Target, DNA-damage-inducible protein I from Enterobacterales: MRVEILFSKQSKVSDSLFPILEHELRKKIIPDYPDMQFRIGFSSMNSIQVTGVKDETKHDHIMELIQNVWEDDAWLQTDEEGS

Starting antibody Fv, with VH and VL each numbered sequentially: VH: QITLKESGPTLVKPTQTLTLTCTFSGFSIRNILIQVSWIRQPPGKALEWLASIWHPGITPNNPSLKSRLTVTKDTSKNQVVLTMTNMDPVDTATYYCARVRNSDDGVDGIDIWGQGTLVTVSS VL: DIQMTQSPSSLSTSVGDRVTITCRASQDISNYLAWYQQKPGKAPKLLIYAASSLQSGVASRFSGSGSGTDFTFTISSLQPEDVATYFCQQLDSDPMTFGQGTKLEIK

Predicted starting complex, target first:
Amino acid sequence: MRVEILFSKQSKVSDSLFPILEHELRKKIIPDYPDMQFRIGFSSMNSIQVTGVKDETKHDHIMELIQNVWEDDAWLQTDEEGS
Amino acid sequence: QITLKESGPTLVKPTQTLTLTCTFSGFSIRNILIQVSWIRQPPGKALEWLASIWHPGITPNNPSLKSRLTVTKDTSKNQVVLTMTNMDPVDTATYYCARVRNSDDGVDGIDIWGQGTLVTVSS
Amino acid sequence: DIQMTQSPSSLSTSVGDRVTITCRASQDISNYLAWYQQKPGKAPKLLIYAASSLQSGVASRFSGSGSGTDFTFTISSLQPEDVATYFCQQLDSDPMTFGQGTKLEIK
């Protein structure tokens, strides 16, 4: 099982957001899907892929969890300290 | 029903800034599977991608137009706004807003297009 | 930028004929290719995505094939309403780029 969220290099996204986004995704997904792998990074185009999930009910649930993180904007707040 | 509609001026003078608004209904631009793109078509020529916006404000721009383009959104009004600075007669084109659909297999394509608006840049 | 080269630029054929349009990418784009139909004065309409997948509500006479750099769009039996310009688009890399189009006419 793998969640991949990639950002276009043409975007102005700071790569400091990637660990934050992965952290928020892990908080929502790992409790139900402990084997989930994550890749958050740059690519040639904006994309999302969820692979290795053949059960459509599980796939829809994973997408719902991802969507909740995406809309929550918590990962966009850069108030995480360098501590 | 899903719709996108472009609005803004149809005539712009050289050096002016163009502002176009895309008003949409029937879908959420907060959906991770959805991006909104601006695409133009000069008369008789190929389509050219200008920029996209992915919630929450991730906006890849065409490098050939880099500093001229700004794309913003207002989710409360269901709108995406394109601003393009320093317009020139070569920028005369039909401007479309468009919905790019993803799936778990990657980017599928532009499944919904606005009707387009012709913008003429002329003195 | 990935260049998309379409062939032919125009085509005139008869109702019921098989139509084939090709698109070549300047580099490998896997299956990240879409085909569109555009009638005069109208916005484009998505026909095929992921090189070979038929968009919902599109007639089954339309099909696509290919991967990598060489792609083919086919109309199995041309109908009068298929008079339009057809073009491909790559969605592998920003900037997204389009073929120049193929104008299809009926004799």
């Amino acid at each position: 099982m793998r969640v991949e969220i990639l950002f276009s290099k043409q975007s102005k996204v700071s790569d400091s957001l990637f660990p934050i986004l992965e952290h928020e995704l892990r908080k929502k997904i790992i409790p139900d899907y402990p084997d989930m792998q994550f890749r958050i990074g740059f690519s040639s185009m904006n994309s999302i892929q969820v692979t290795g999930v053949k059960d459509e009910t599980k796939h829809d649930h994973i997408m719902e969890l991802i969507q909740n993180v995406w809309e929550d904007d918590a990962w966009l707040q850069t108030d995480e300290e360098g501590s | 029903q899903i719709t996108l509609k472009e609005s803004g001026p149809t005539l712009v003078k050289p050096t002016q800034t163009l502002t176009l608004t895309c008003t949409f209904s029937g879908f959420s631009i907060r959906n991770i599977l959805i991006q909104v793109s601006w695409i133009r078509q000069p008369p008789g020529k190929a389509l050219e991608w200008l920029a996209s916006i992915w919630h929450p404000g991730i906006t890849p721009n065409n490098p050939s137009l880099k500093s001229r383009l700004t794309v913003t959104k207002d989710t409360s009004k269901n709108q995406v706004v394109l601003t393009m600075t320093n317009m020139d007669p070569v920028d005369t084109a039909t401007y479309y807003c468009a919905r790019v659909r993803n799936s778990d297999d990657g980017v599928d394509g532009i499944d919904i297009w606005g009707q387009g608006t012709l913008v003429t840049v002329s003195s | 930028d990935i260049q998309m080269t379409q062939s032919p630029s125009s085509l005139s054929t008869s109702v019921g004929d098989r139509v084939t349009i090709t698109c070549r990418a300047s580099q490998d784009i896997s299956n990240y290719l879409a085909w569109y139909q555009q009638k005069p004065g109208k916005a484009p309409k998505l026909l095929i995505y992921a090189a070979s997948s038929l968009q919902s509500g599109v007639a089954s006479r339309f099909s696509g094939s290919g991967s990598g750099t060489d792609f083919t769009f086919t109309i199995s039996s041309l109908q009068p309403e298929d008079v339009a310009t057809y073009f491909c688009q790559q969605l592998d890399s920003d900037p997204m780029t389009f073929g120049q189009g193929t104008k299809l006419e009926i004799k």

All structures and binding outcomes here come from computer prediction, and none is measured.

Q: What does VH P56F do to the starting design?

A: It is predicted to be very harmful. The CDR-H2 proline only grazes target L76, and the mutant cannot be placed reliably on the target. Contacts do not explain the loss; perhaps the loop needs proline's rigidity or lacks room for phenylalanine.

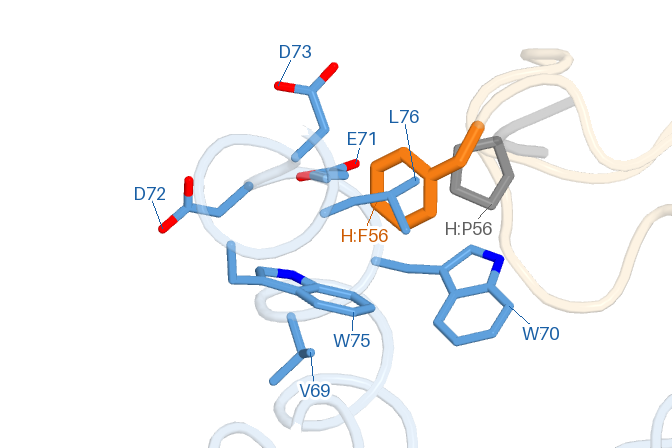
VH P56F near target W70, W75 and L76, with the old side chain gray, the new one orange and target residues blue. Dashes in these pictures mark polar contacts in a single prediction; some don't hold up in repeat predictions, and the text doesn't count them.

Q: How does VH N31A/I32Y/P60N compare with the start?

A: It underperforms in silico. VH I32 rests against target I48 and W70, whereas tyrosine leans on the more polar Q67 and E71, suggesting a poorer hydrophobic fit. VH L33 also loses target M63. VH N60 trades target Q10 for hydrogen bonds to S8 and S11, and VH position 31 stays peripheral. No substitution can be blamed alone.

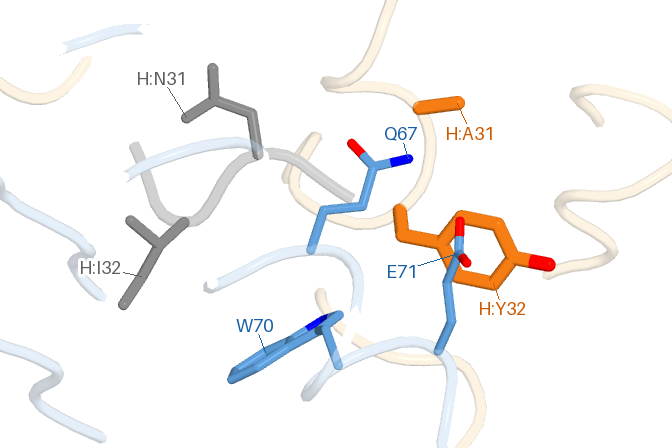
VH N31A/I32Y by target Q67, W70 and E71, with the old binder laid onto the new pose.

Q: What about VH L33F/N102W with VL M96K?

A: This mutant underperforms badly in silico, with no dependable binding pose. In the parent, VH L33 touches target M63, VL M96 touches target M45, and VH N102 skims target N46 to I48. Added bulk or a charge beside methionine could be responsible.

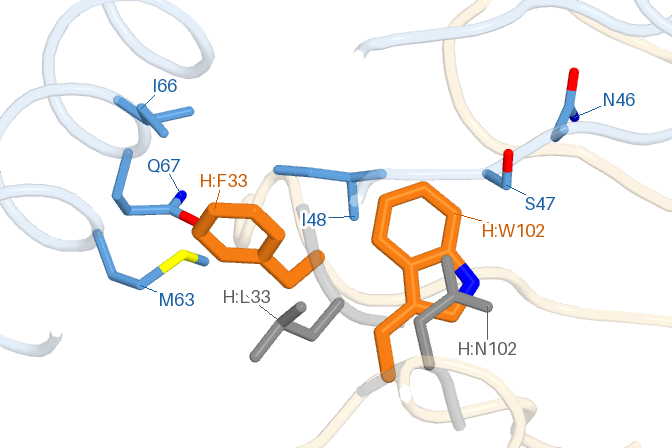
VH L33F/N102W laid onto the parent's pose, near target N46, I48 and M63.

Q: What happens with VL D94F?

A: It is predicted to be helpful, and the mutant becomes the parent. This CDR-L3 position gives up a hydrogen bond to target S8, lays its ring against S8, M45 and N46, and bonds to Q10 through its backbone. Its backbone pairing with target S44 survives, while CDR-H3 gains packing against target S47 and I48. An uncharged residue may better suit the surroundings of target M45.

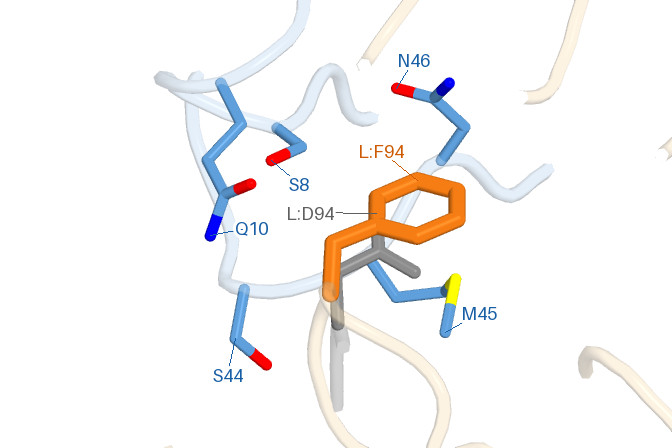
VL D94F among target S8, Q10, S44, M45 and N46.

Q: How does VH R30H/N102M/D105G fare?

A: It outperforms the parent in silico and is carried forward. VH D105 hardly reaches target Q49, but glycine forms a backbone-to-backbone hydrogen bond with target I48, perhaps because its flexibility lets CDR-H3 approach that strand. VH M102 contacts target S47, where asparagine engaged I48. VH H30 keeps the backbone bond to target Q67 but lacks arginine's contact with E71 in this model. Individual contributions cannot be separated.

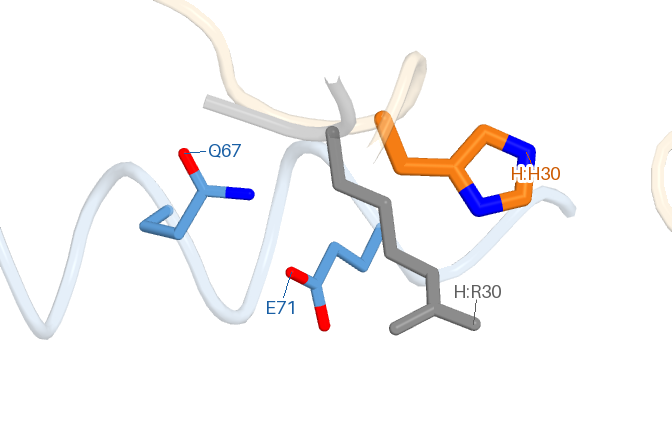
VH R30H beside target Q67 and E71.

Q: What follows from VH P60D with VL S93D/F94S?

A: The combination is predicted to be helpful and becomes the new parent. VH D60 keeps proline's contact with target S11, leaves Q10 and hydrogen-bonds to N46, while neighboring VH T59 gains a backbone pairing with target K12. VL D93 rests against target S44, where serine made a hydrogen bond. VL S94 loses the ring's packing but has backbone bonds to target Q10 and S44. This polar patch apparently does not require an aromatic residue, though the gain belongs to the whole set.

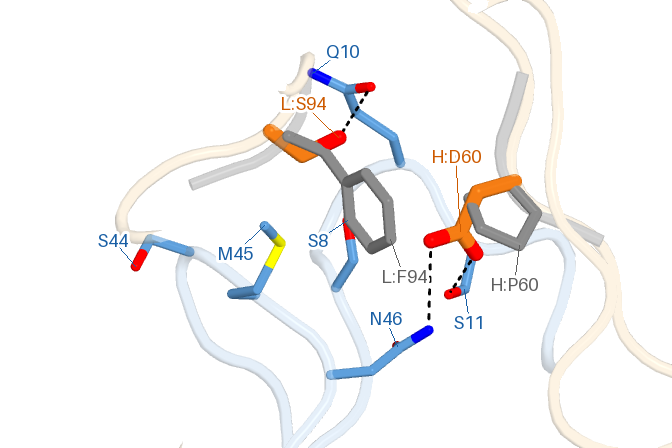
VL F94S and VH P60D near target Q10, S11, S44 and N46.

Q: How does VH W54L/I58Q/D104Y compare?

A: It is predicted to be severely harmful, and no reliable complex emerges. In the parent, VH W54 spans target I5, F7, N46, S47 and W70; VH I58 meets target F7, V13, W75 and L76; and VH D104 hydrogen-bonds to target V50 and H59. Losing hydrophobic coverage, those bonds or both could explain the drop.

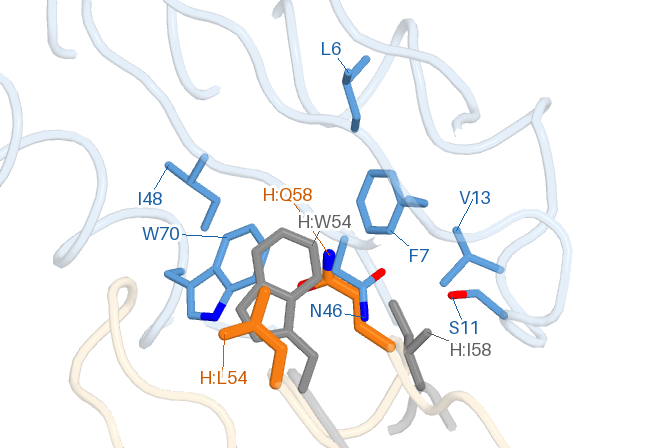
VH W54L/I58Q near target F7, V13, N46 and W70.

Q: What does VH D60S do?

A: It is predicted to be harmless but brings no gain, so the parent stays. Serine touches target Q10 and gives up aspartate's contact with S11 and hydrogen bond to N46. Those interactions therefore seem dispensable.

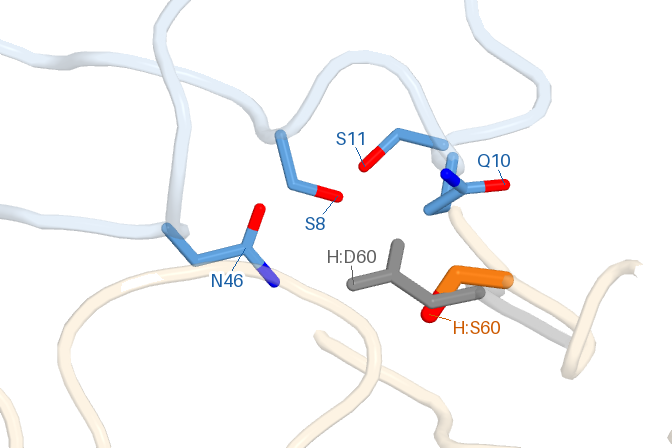
VH D60S with target S8, Q10, S11 and N46.

Q: And VL D92I?

A: The mutant ties with the parent in silico and is not kept. Both residues bond to target S44 through their backbone, which probably explains why the side chain matters little here.

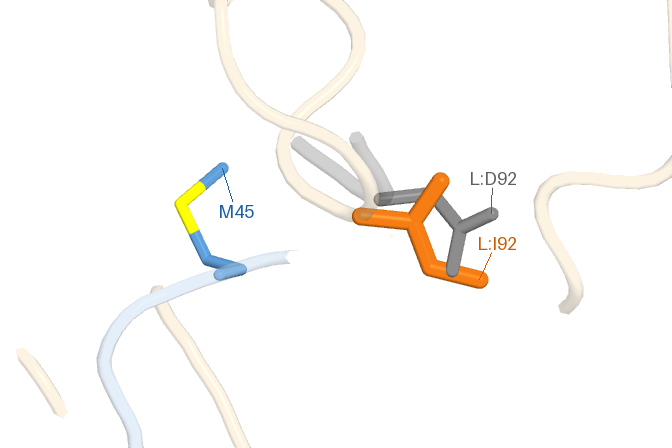
VL D92I beside target M45.

Q: What comes of VH I32L/W54H with VL D93S?

A: It underperforms by a wide margin in silico. VH H54 retains target W70 but loses I5, F7, N46 and S47, and VL S93 loosens its contact with target S44. VH L32 adds packing against target I66 and Q67. The smaller, more polar ring at VH 54 is a plausible cause, though it is not isolated here.

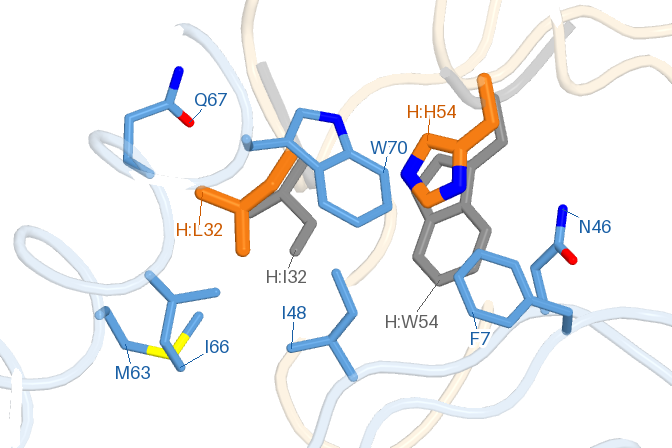
VH I32L/W54H among target F7, N46, I48, I66 and W70.

Q: What is the effect of VH T59I?

A: It is predicted to be neutral, and the parent is retained. The backbone pairing with target K12 persists with isoleucine, so threonine's hydroxyl appears unnecessary.

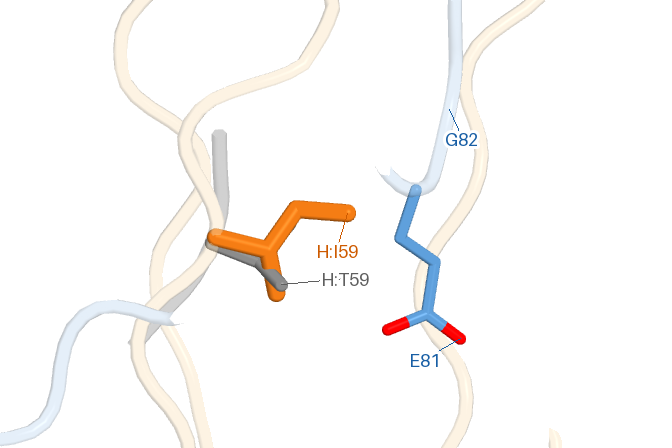
VH T59I with target E81 and G82.

Q: How does VH I32M/S103I with VL S94H perform?

A: The set is predicted to be harmful. VH M32 extends its packing to target M63, I66 and Q67, while VH I103 loses serine's faint contact with target I48. VL H94 bonds to target S8 and S44, but serine's backbone bonds disappear, as does the pairing of VH T59 with target K12. The added contacts may not compensate for that lost backbone alignment.

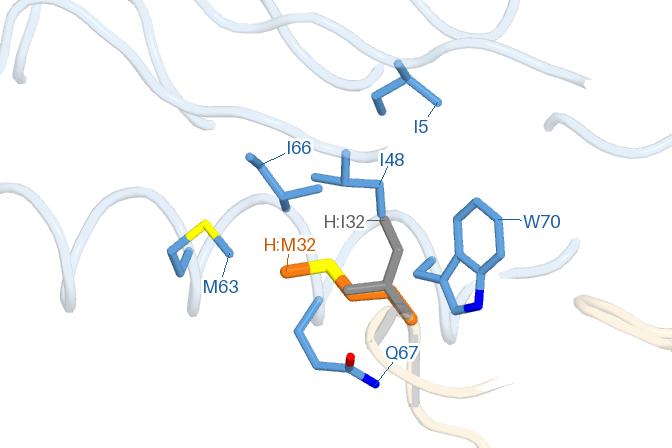
VH I32M among target I48, M63, I66, Q67 and W70.

Q: What about VH I32T with VL L91S/D92Y?

A: In silico, it falls far below the parent. VH T32 stays against target W70 but loses I48, and its backbone bond moves from Q67 to W70. The VL positions keep their slight contact with target M45 and backbone bond to S44. A small polar residue in a hydrophobic site is the likeliest cause, although the VL substitutions may contribute.

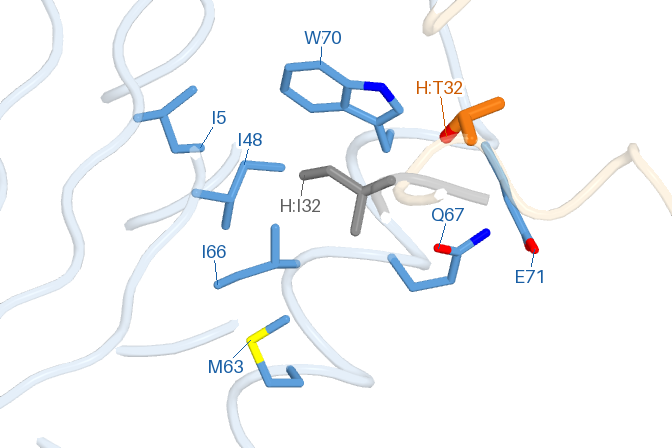
VH I32T near target I48, Q67 and W70.

Q: How does VH H55L/G57N/G105N fare?

A: It is predicted to be very harmful. VH L55 touches target F7 and W70 but loses histidine's hydrogen bond to the W70 backbone and its contacts with W75 and L76. VH N105 loses the pairing with target I48, and VH D104 no longer bonds to target V50. VH 57 makes no lasting contact either way. Disruption of either CDR-H2 or CDR-H3 could account for the result.

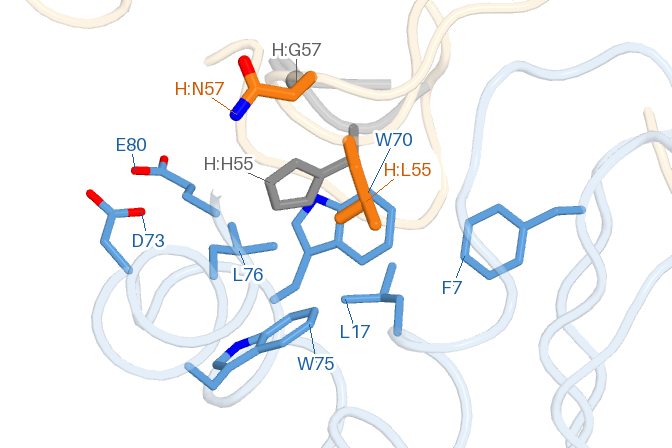
VH H55L/G57N near target F7, W70, W75 and L76.

Q: What does VH W54V do on its own?

A: It greatly underperforms the parent in silico. Valine reaches only target N46, losing I5, F7, S47 and W70. This single substitution isolates the position and suggests that tryptophan's broad ring is needed to bridge the target's strands and helix.

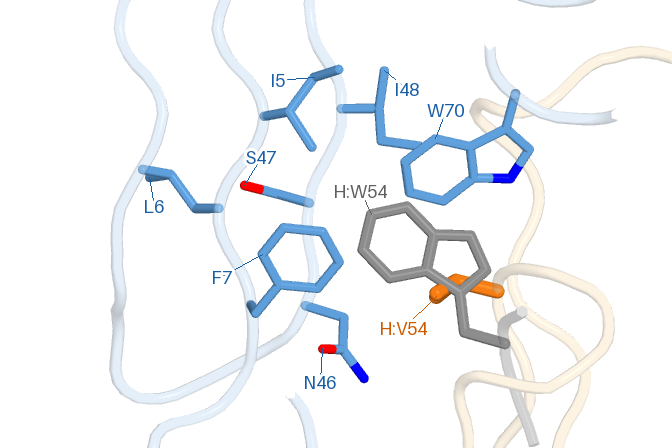
VH W54V among target I5, F7, N46, S47 and W70.

Q: What happens with VH G106T?

A: The substitution is predicted to be harmless, leaving the parent in place. Glycine only brushes target S47 and threonine makes no consistent contact, so little seems to be at stake.

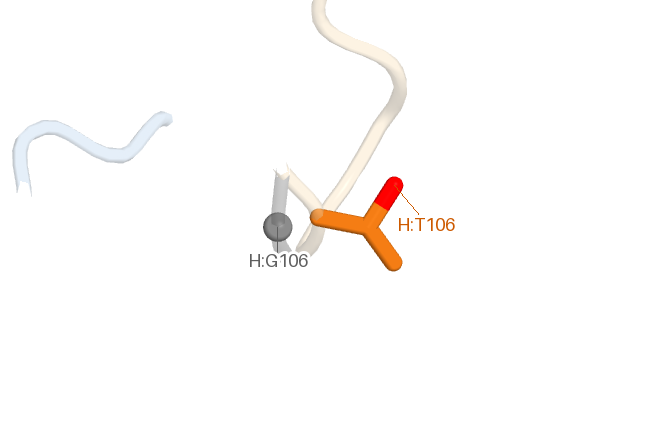
VH G106T, with no target residue close enough to be drawn.

Q: How does VH G57F compare?

A: It matches the parent in silico and is not adopted. Phenylalanine reaches target L76, where glycine has no stable contact. The site evidently has room, but the extra packing brings no predicted benefit.

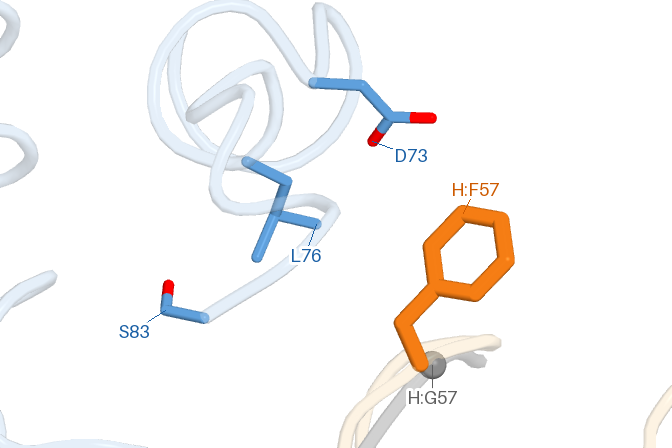
VH G57F near target D73, L76 and S83.

The best design carries VH R30H/P60D/N102M/D105G and VL S93D/D94S. It far outperforms the start in silico and has a confidently modelled interface.

Its sequence is: VH: QITLKESGPTLVKPTQTLTLTCTFSGFSIHNILIQVSWIRQPPGKALEWLASIWHPGITDNNPSLKSRLTVTKDTSKNQVVLTMTNMDPVDTATYYCARVRMSDGGVDGIDIWGQGTLVTVSS VL: DIQMTQSPSSLSTSVGDRVTITCRASQDISNYLAWYQQKPGKAPKLLIYAASSLQSGVASRFSGSGSGTDFTFTISSLQPEDVATYFCQQLDDSPMTFGQGTKLEIK

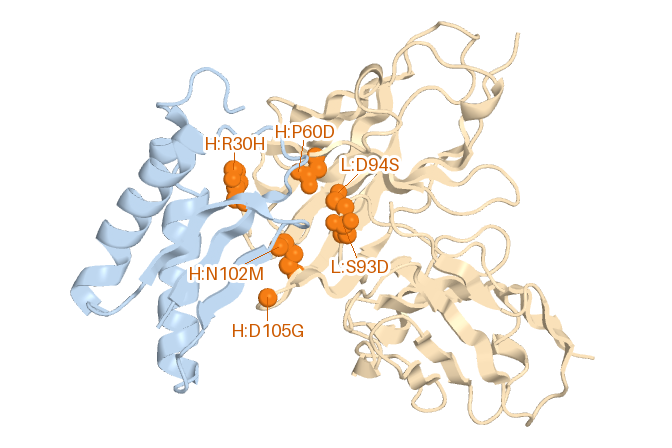
The whole final complex, with the target pale blue, the binder pale orange and side chains that differ from the start as orange spheres.

For this target, the predictions favor a hydrophobic core surrounded by backbone hydrogen bonds. The clearest preference is tryptophan at VH 54, covering target I5, F7 and W70, with proline retained at VH 56. Evidence from combined substitutions also supports isoleucine at VH 32 against target I48 and W70, a hydrogen-bonding histidine at VH 55, a hydrophobic residue at VH 58 against target F7, V13, W75 and L76, and aspartate at VH 104 near target H59.

Around that core, the favored designs pair backbones: VH G105 with target I48, VH 59 with target K12, and VL 94 with target S44. Glycine appears to suit VH 105, and uncharged serine or phenylalanine suits VL 94. VH 57, 59, 60 and 106 and VL 92 each tolerate the single substitution tried. The predictions argue against shrinking VH 54, putting phenylalanine at VH 56, making the core more polar, or adding side-chain contacts at the expense of backbone pairing.